Target sequence: MYNGVESVVTEKEYTAIIEAKILTVDEYVPGTSTWVTGTYQGTLVEKVGLYINGEHIYSVPIDQADPPNFKYYRKGLLATDVVKVYIADKDDKELDQADVPIKQE

Starting binder sequence: DEKIVVYKDKDGLVAKFTAKYDPKQNAYVVFIKYKAKGKIYAAYMVGESPKNMELALSIGGRDFVFKIKGSSIIDIIKKAFKKIKEVVKKVLQ

Modelled complex:
């Protein structure tokens, strides 16, 4: 607990909470794509991550200077992989997930 | 077990590095938040060892991936900071 000069009297601030949602997920092209990309909404969204074949993969920070885009660097996803993208808050609480469309040819 | 390192240079670039090992992915992962010209950006490094890391960042609508080779986690963090400084100068002017 801080006993310094920090102020905690900002409770009057009103911030509109935008519900977290993945809006679009770009098609991933095996052998070509190196990023999973798309767009999101939500005031609490700070991280993006993947599920690959049901395995939860670490999240990475979303670039707060480039809203509403998310990007996850991942090469080598195959047409046979089942991939989902998720968005999370600062505490790694998952807020939404969506399928990553993978080109089948 | 995470390691947190903060660098600041004379030009006002500030970067916070959070490094940890992910045993499920057998990977060192370094989360990066950096501040330049009043905005906060994100990047990360990943690799199975400090000798073979990739630094991924997106800034100004441009994507960059750099290979970073170092002798330790601290060494790759120092090299990543230098690379971020170079990219910021190129992209943000």
């Amino acid at each position: 607990m801080y006993n310094g000069v920090e102020s905690v009297v900002t409770e009057k601030e009103y911030t509109a909470i935008i519900e977290a949602k993945i809006l679009t997920v770009d098609e991933y092209v095996p052998g070509t794509s190196t990023w999973v990309t798309g767009t999101y909404q939500g005031t609490l969204v700070e991280k993006v991550g993947l599920y690959i074949n049901g395995e939860h993969i670490y999240s990475v920070p979303i670039d707060q200077a480039d809203p509403p885009n998310f990007k996850y660097y991942r090469k080598g996803l195959l047409a046979t992989d089942v991939v989902k993208v998720y968005i999370a808050d600062k505490d790694d609480k998952e807020l939404d997930q969506a399928d990553v469309p993978i080109k089948q040819e | 077990d995470e390691k947190i390192v903060v660098y600041k240079d004379k030009d006002g670039l500030v970067a916070k590095f959070t490094a940890k090992y992910d045993p499920k992915q057998n990977a060192y992962v370094v989360f990066i938040k950096y501040k330049a010209k009043g905005k906060i950006y994100a990047a990360y490094m990943v690799g199975e060892s400090p000798k073979n890391m990739e630094l991924a960042l997106s800034i100004g609508g441009r994507d960059f991936v750099f290979k970073i080779k170092g002798s330790s986690i601290i060494d790759i963090i120092k090299k990543a900071f230098k690379k971020i400084k170079e990219v910021v100068k190129k992209v943000l002017q």

The target was an immunoglobulin-like domain-containing protein from Enterococcus. The site comprised its loop from E55 to A65 and neighbouring strand residues, including W35, E46, K47, K71 and Y73. The binder, a 93-residue minibinder, faced it mainly with β-strands and carried all the replacements. Every structure and binding outcome below was predicted from a modelled interface, not measured.

## Variant 1

A27V changed a strand 3 alanine without steady contacts, and Y41W a strand 4 tyrosine lying against target D63 and A65. The predicted change in binding was an increase, and this variant became the current lead. V27 reached target Y58, while W41 kept only target A65. The added hydrophobic contact may have helped, although the replacements were not separated.

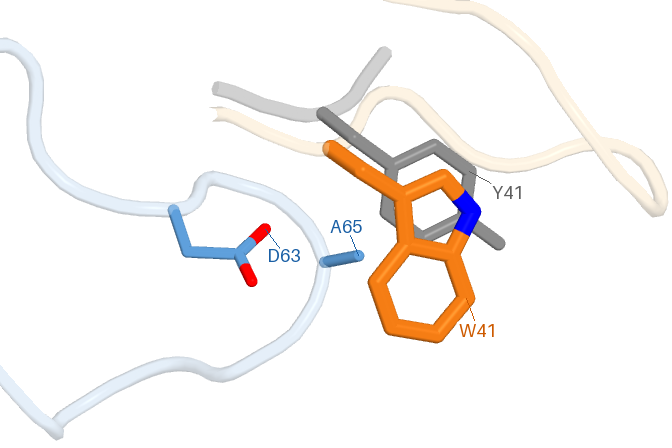
Y41W beside target D63 and A65, with the old side chain gray, the new one orange and target residues blue. Only one of the repeated predictions is pictured each time, with dashes for its possible hydrogen bonds; the text counts only contacts that most of the models share.

## Variant 2

D22R, E54A and F64R altered three strands. D22 had rested on target Y58, E54 had met target Y73 and formed a salt bridge with target K75, and F64 had grazed target W35. With these included, the binder was predicted to fall far below the current lead. No reliable pose emerged. Exchanging two acids and an aromatic for alanine and two arginines may have been unfavourable near the target's lysines.

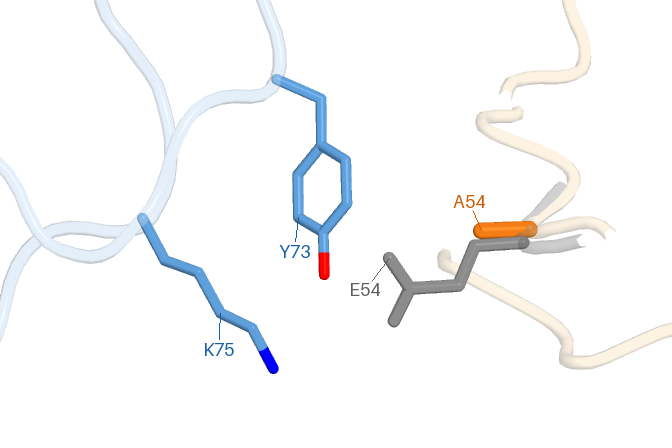
E54A with target Y73 and K75.

## Variant 3

D22N, Y44W and S58A came together. D22 had touched target Y58, and S58 had hydrogen-bonded to target K71. Y44, on strand 4, had lain against target V60 and Y73, hydrogen-bonding to the latter's backbone. Once these were introduced, the modelled interaction weakened sharply, leaving the binder's placement uncertain. Removing two hydrogen-bonding hydroxyls was one possible cause.

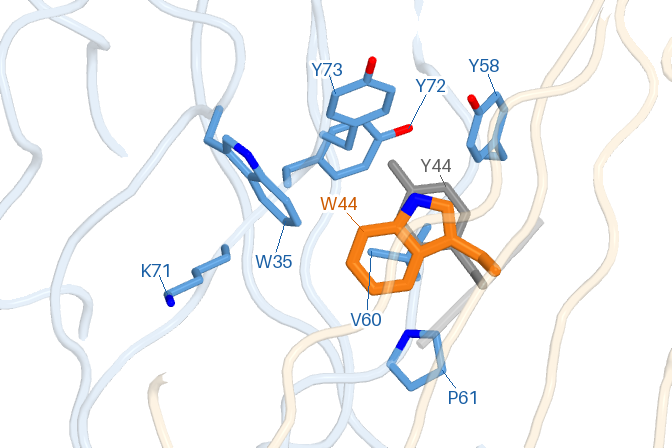
Y44W among target W35, V60, P61 and Y73.

## Variant 4

A56P replaced a strand 5 alanine nestled against target W35 and Y73. The models indicated a probable gain in affinity, making this the current lead. Proline kept both partners and binder Y44 reached target P61, although contacts with target E46, E55 and Y58 were lost elsewhere. The compact, nonpolar ring probably suited the two aromatic side chains.

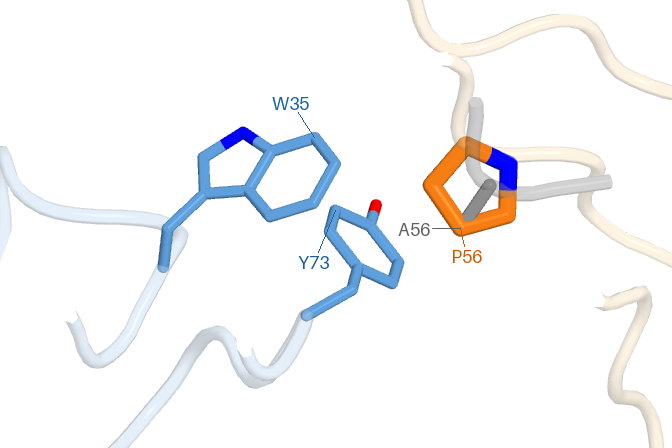
A56P against target W35 and Y73.

## Variant 5

Y44F removed the hydroxyl from a tyrosine that contacted target V60, P61 and the Y73 backbone, while P56T replaced the proline against target W35 and Y73. The prediction was greatly reduced binding. No dependable pose was found, perhaps because both anchors around target Y73 were disturbed at once.

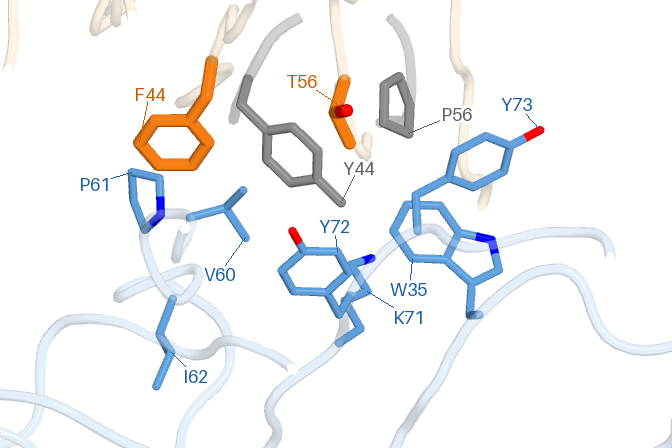
Y44F and P56T near target W35, V60, P61 and Y73.

## Variant 6

V27L enlarged the residue on target Y58, and Y44M replaced the tyrosine spanning target V60, P61 and the Y73 backbone. The computed change in binding was a large decrease. The complex could not be modelled with confidence. Methionine lacks tyrosine's ring and hydroxyl, but leucine might also have fitted poorly.

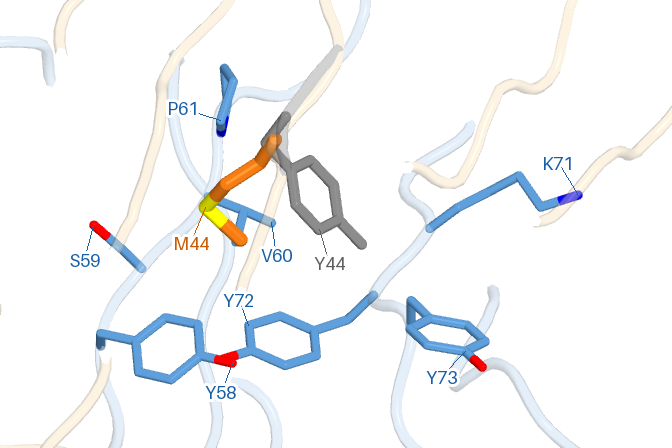
Y44M near target V60, P61 and Y73, with the variant laid onto the earlier design's pose.

## Variant 7

Q25F, A42Q and F64H were combined. Loop residue Q25 had covered target I57 and Y58, A42 had met target P61 and D63 with a backbone hydrogen bond to the latter, and F64 had skimmed target W35. Carrying all three, the binder was expected to underperform the current lead. F25 retained only target I57, Q42 merely brushed target P61 and Q64, and H64 remained marginal. The looser hold along the target loop plausibly explained the loss.

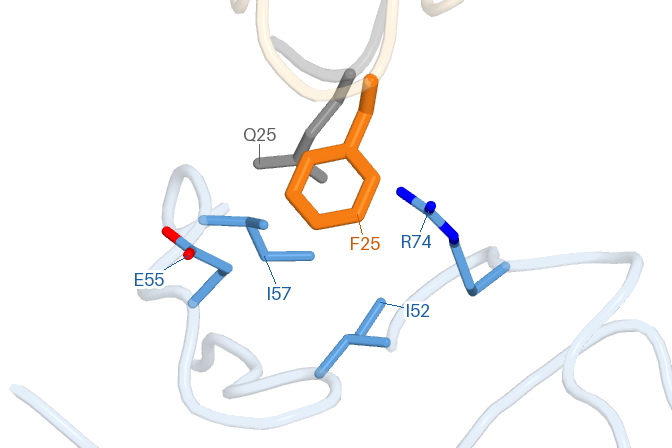
Q25F near target I52, E55, I57 and R74, with the old binder laid onto the new pose.

## Variant 8

V27M changed the valine on target Y58, and E54Q neutralised the glutamate that bonded to target Y73 and K75. With these in place, the predicted interaction weakened. M27 still reached target Y58, but Q54 scarcely met target Y73 and formed no salt bridge, making it the likelier cause.

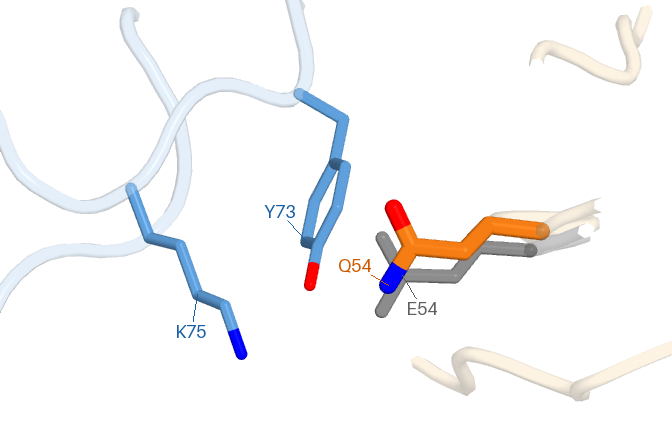
E54Q with target Y73 and K75.

## Variant 9

F31Y added a hydroxyl to the strand 3 ring contacting target K47, V60 and P61, and K39G removed a side chain resting on target A65. The calculations suggested a loss in affinity. Y31 kept only target P61 and G39 had no lasting contact, so reduced packing at either position could have been responsible.

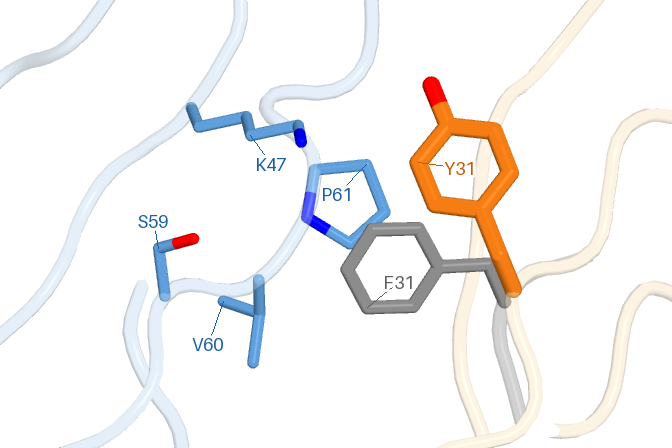
F31Y beside target K47, S59, V60 and P61.

## Variant 10

Y44V, F64W and K67W were introduced together. Y44 had engaged target V60, P61 and the Y73 backbone, F64 had grazed target W35, and K67 had sat near the like-charged target K75. Binding was predicted to be essentially unaffected, and the current lead stayed. V44 retained only target V60, and the tryptophans made little or no contact. Relieved repulsion and new hydrogen bonds to the target H56 and A65 backbones may have offset this and the lost packing on target Y58. Y44 thus appeared replaceable in at least one setting.

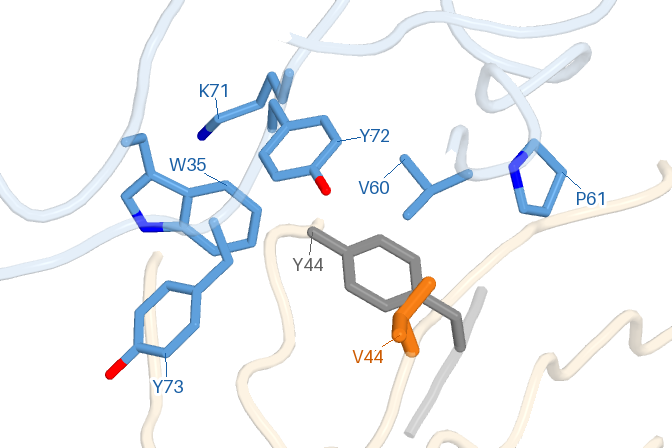
Y44V among target W35, V60, P61 and Y73.

## Variant 11

A42L enlarged the alanine against target P61 and D63, P56S replaced the proline on target W35 and Y73, and L57V shortened a residue at the fringe of target W35. The predicted effect on binding was a steep decrease. No convincing pose remained. Crowding at position 42 or a polar serine against the aromatics could have contributed.

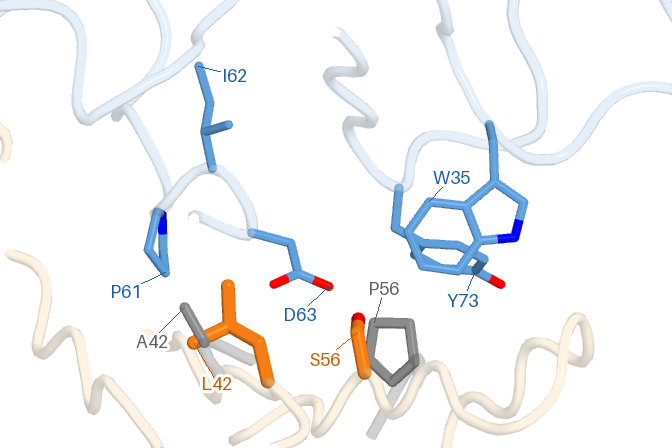
A42L and P56S near target W35, P61, D63 and Y73.

## Variant 12

D22H on strand 2 and L57M on strand 5 changed residues that only brushed target Y58 and W35, respectively. With both included, the binder was predicted to outbind the current lead, which it replaced. H22 settled against target Y58, while M57 stayed peripheral. Binder Q25 and K33 regained their polar contacts with target E55 and E46. Histidine's ring probably suited the tyrosine better than a carboxylate, though it was not tested alone.

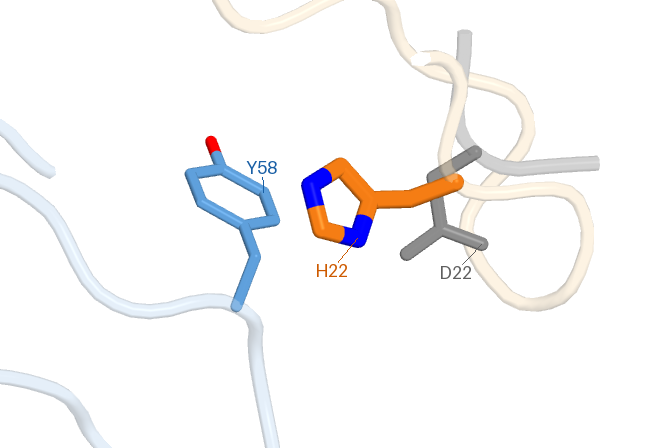
D22H beside target Y58.

## Variant 13

H22Y exchanged the ring on target Y58, and F31N replaced the phenylalanine covering target K47, S59, V60 and P61. After these replacements, the modelled interaction persisted at about the same strength, and neither was kept. Y22 held target Y58, whereas N31 retained only target P61. New contacts elsewhere with target A65 and Y73 may have compensated.

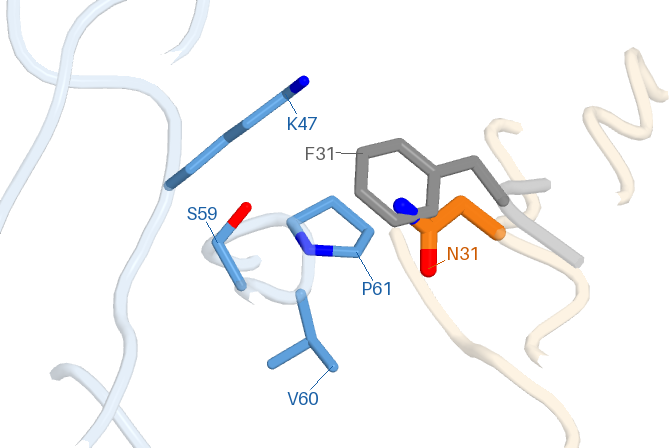
F31N beside target K47, S59, V60 and P61.

## Variant 14

W41Y restored the original tyrosine where tryptophan had touched target A65. The models pointed to a gain in affinity, and this became the current lead. Y41 kept that contact and binder K39 joined it, while contacts with target E46 and D63 lapsed. These shifts did not clearly explain the gain, but the result suggested that A27V had driven the improvement in variant 1.

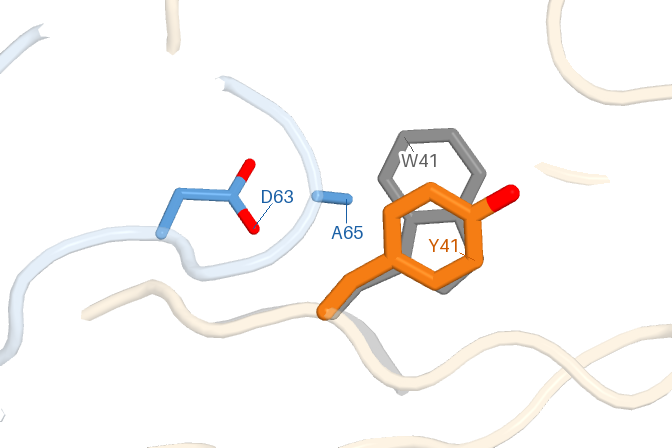
W41Y beside target D63 and A65.

## Variant 15

K33R, A42D and E54D followed. K33 had lacked a steady partner, A42 had contacted target P61 and bonded through its backbone to target D63, and E54 had packed against and hydrogen-bonded to target Y73. The prediction was enhanced binding, and all three entered the current lead. D42 added packing on target D63 and hydrogen bonds to the side chain and backbone of target Q64. R33 only grazed target E46 and Q64, and D54 kept its packing but lost the hydrogen bond. The new bonds from D42 probably outweighed its closeness to the like-charged target D63.

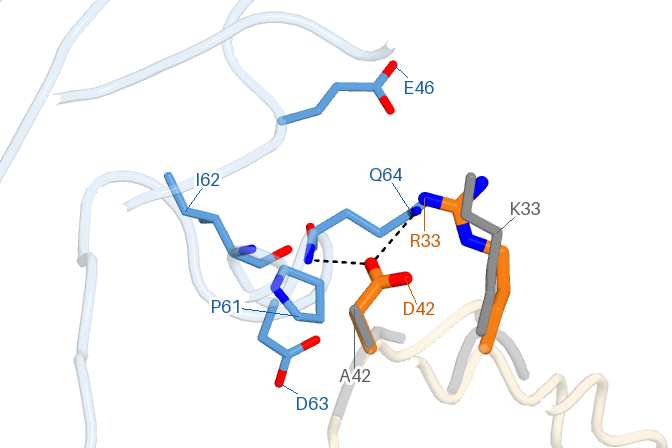
A42D and K33R near target E46, P61, D63 and Q64.

## Variant 16

V27Y enlarged the residue on target Y58, D42S replaced the aspartate bonded to target D63 and Q64, and Y44F removed the hydroxyl by the target Y73 backbone. The computed change in binding was a large decrease. No trustworthy pose was obtained. Lost hydrogen bonds or crowding at position 27 were both plausible causes.

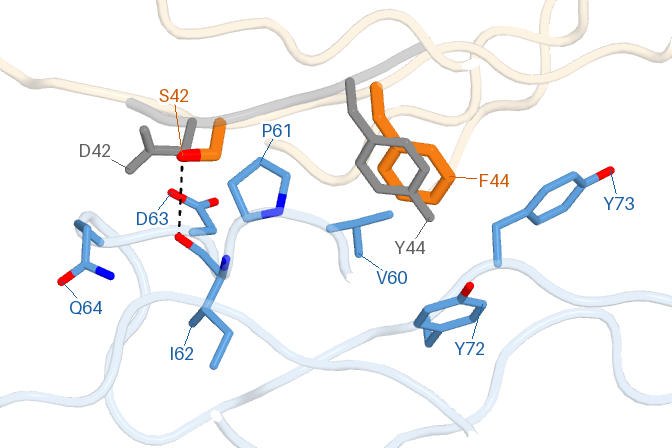
D42S and Y44F near target P61, D63, Q64 and Y73.

## Variant 17

F31Y, this time alone, altered the ring lying on target K47, S59, V60 and P61. With it, the binder was expected to underperform the current lead. Y31 hydrogen-bonded to the target S59 backbone but packed only on target P61, and binder D42 lost a hydrogen bond to target Q64. Accommodating the hydroxyl probably shifted the ring at a greater cost than the new bond repaid.

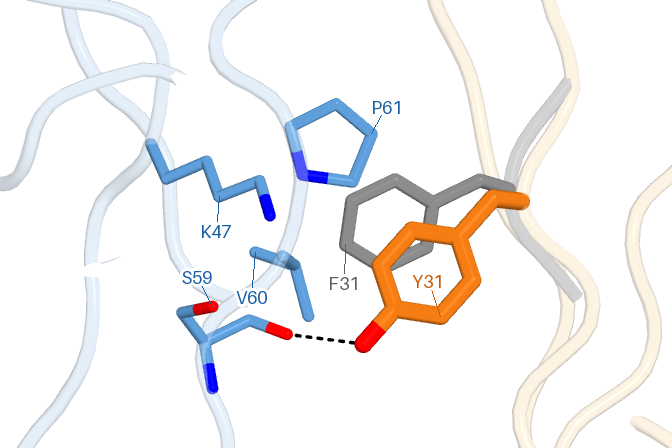
F31Y beside target K47, S59, V60 and P61.

## What the predictions favoured

Variant 15 was the best design overall, with a confidently modelled interface and predicted binding far better than that of the starting binder. It carried D22H, A27V, K33R, A42D, E54D, A56P and L57M.

Final sequence: DEKIVVYKDKDGLVAKFTAKYHPKQNVYVVFIRYKAKGKIYDAYMVGESPKNMDLPMSIGGRDFVFKIKGSSIIDIIKKAFKKIKEVVKKVLQ

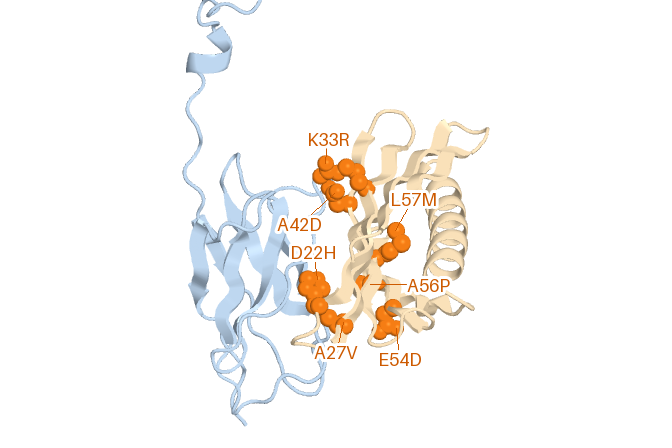
The final complex, with the target pale blue, the binder pale orange and side chains differing from the start as orange spheres.

The predictions favoured covering target Y58 with a ring at binder position 22 and valine at 27, supported by binder Q25, V29 and V46. Target W35 and Y73 were best served by proline at binder position 56, alongside binder V65, an acid at 54, and binder D63, which paired with target K71. Along the target loop, the models preferred binder F31 over target P61, D42 for hydrogen bonding to target Q64, and Y41 rather than tryptophan at target A65.

Tyrosine at binder position 31 was the clearest choice to avoid. Binder Y44, bridging target V60, P61 and Y73, was safest retained, since every variant replacing it fared far worse except the one with valine. Small polar residues at binder position 56, larger residues at 27, and leucine or glutamine at 42 also accompanied predicted losses, though always in combination with other replacements.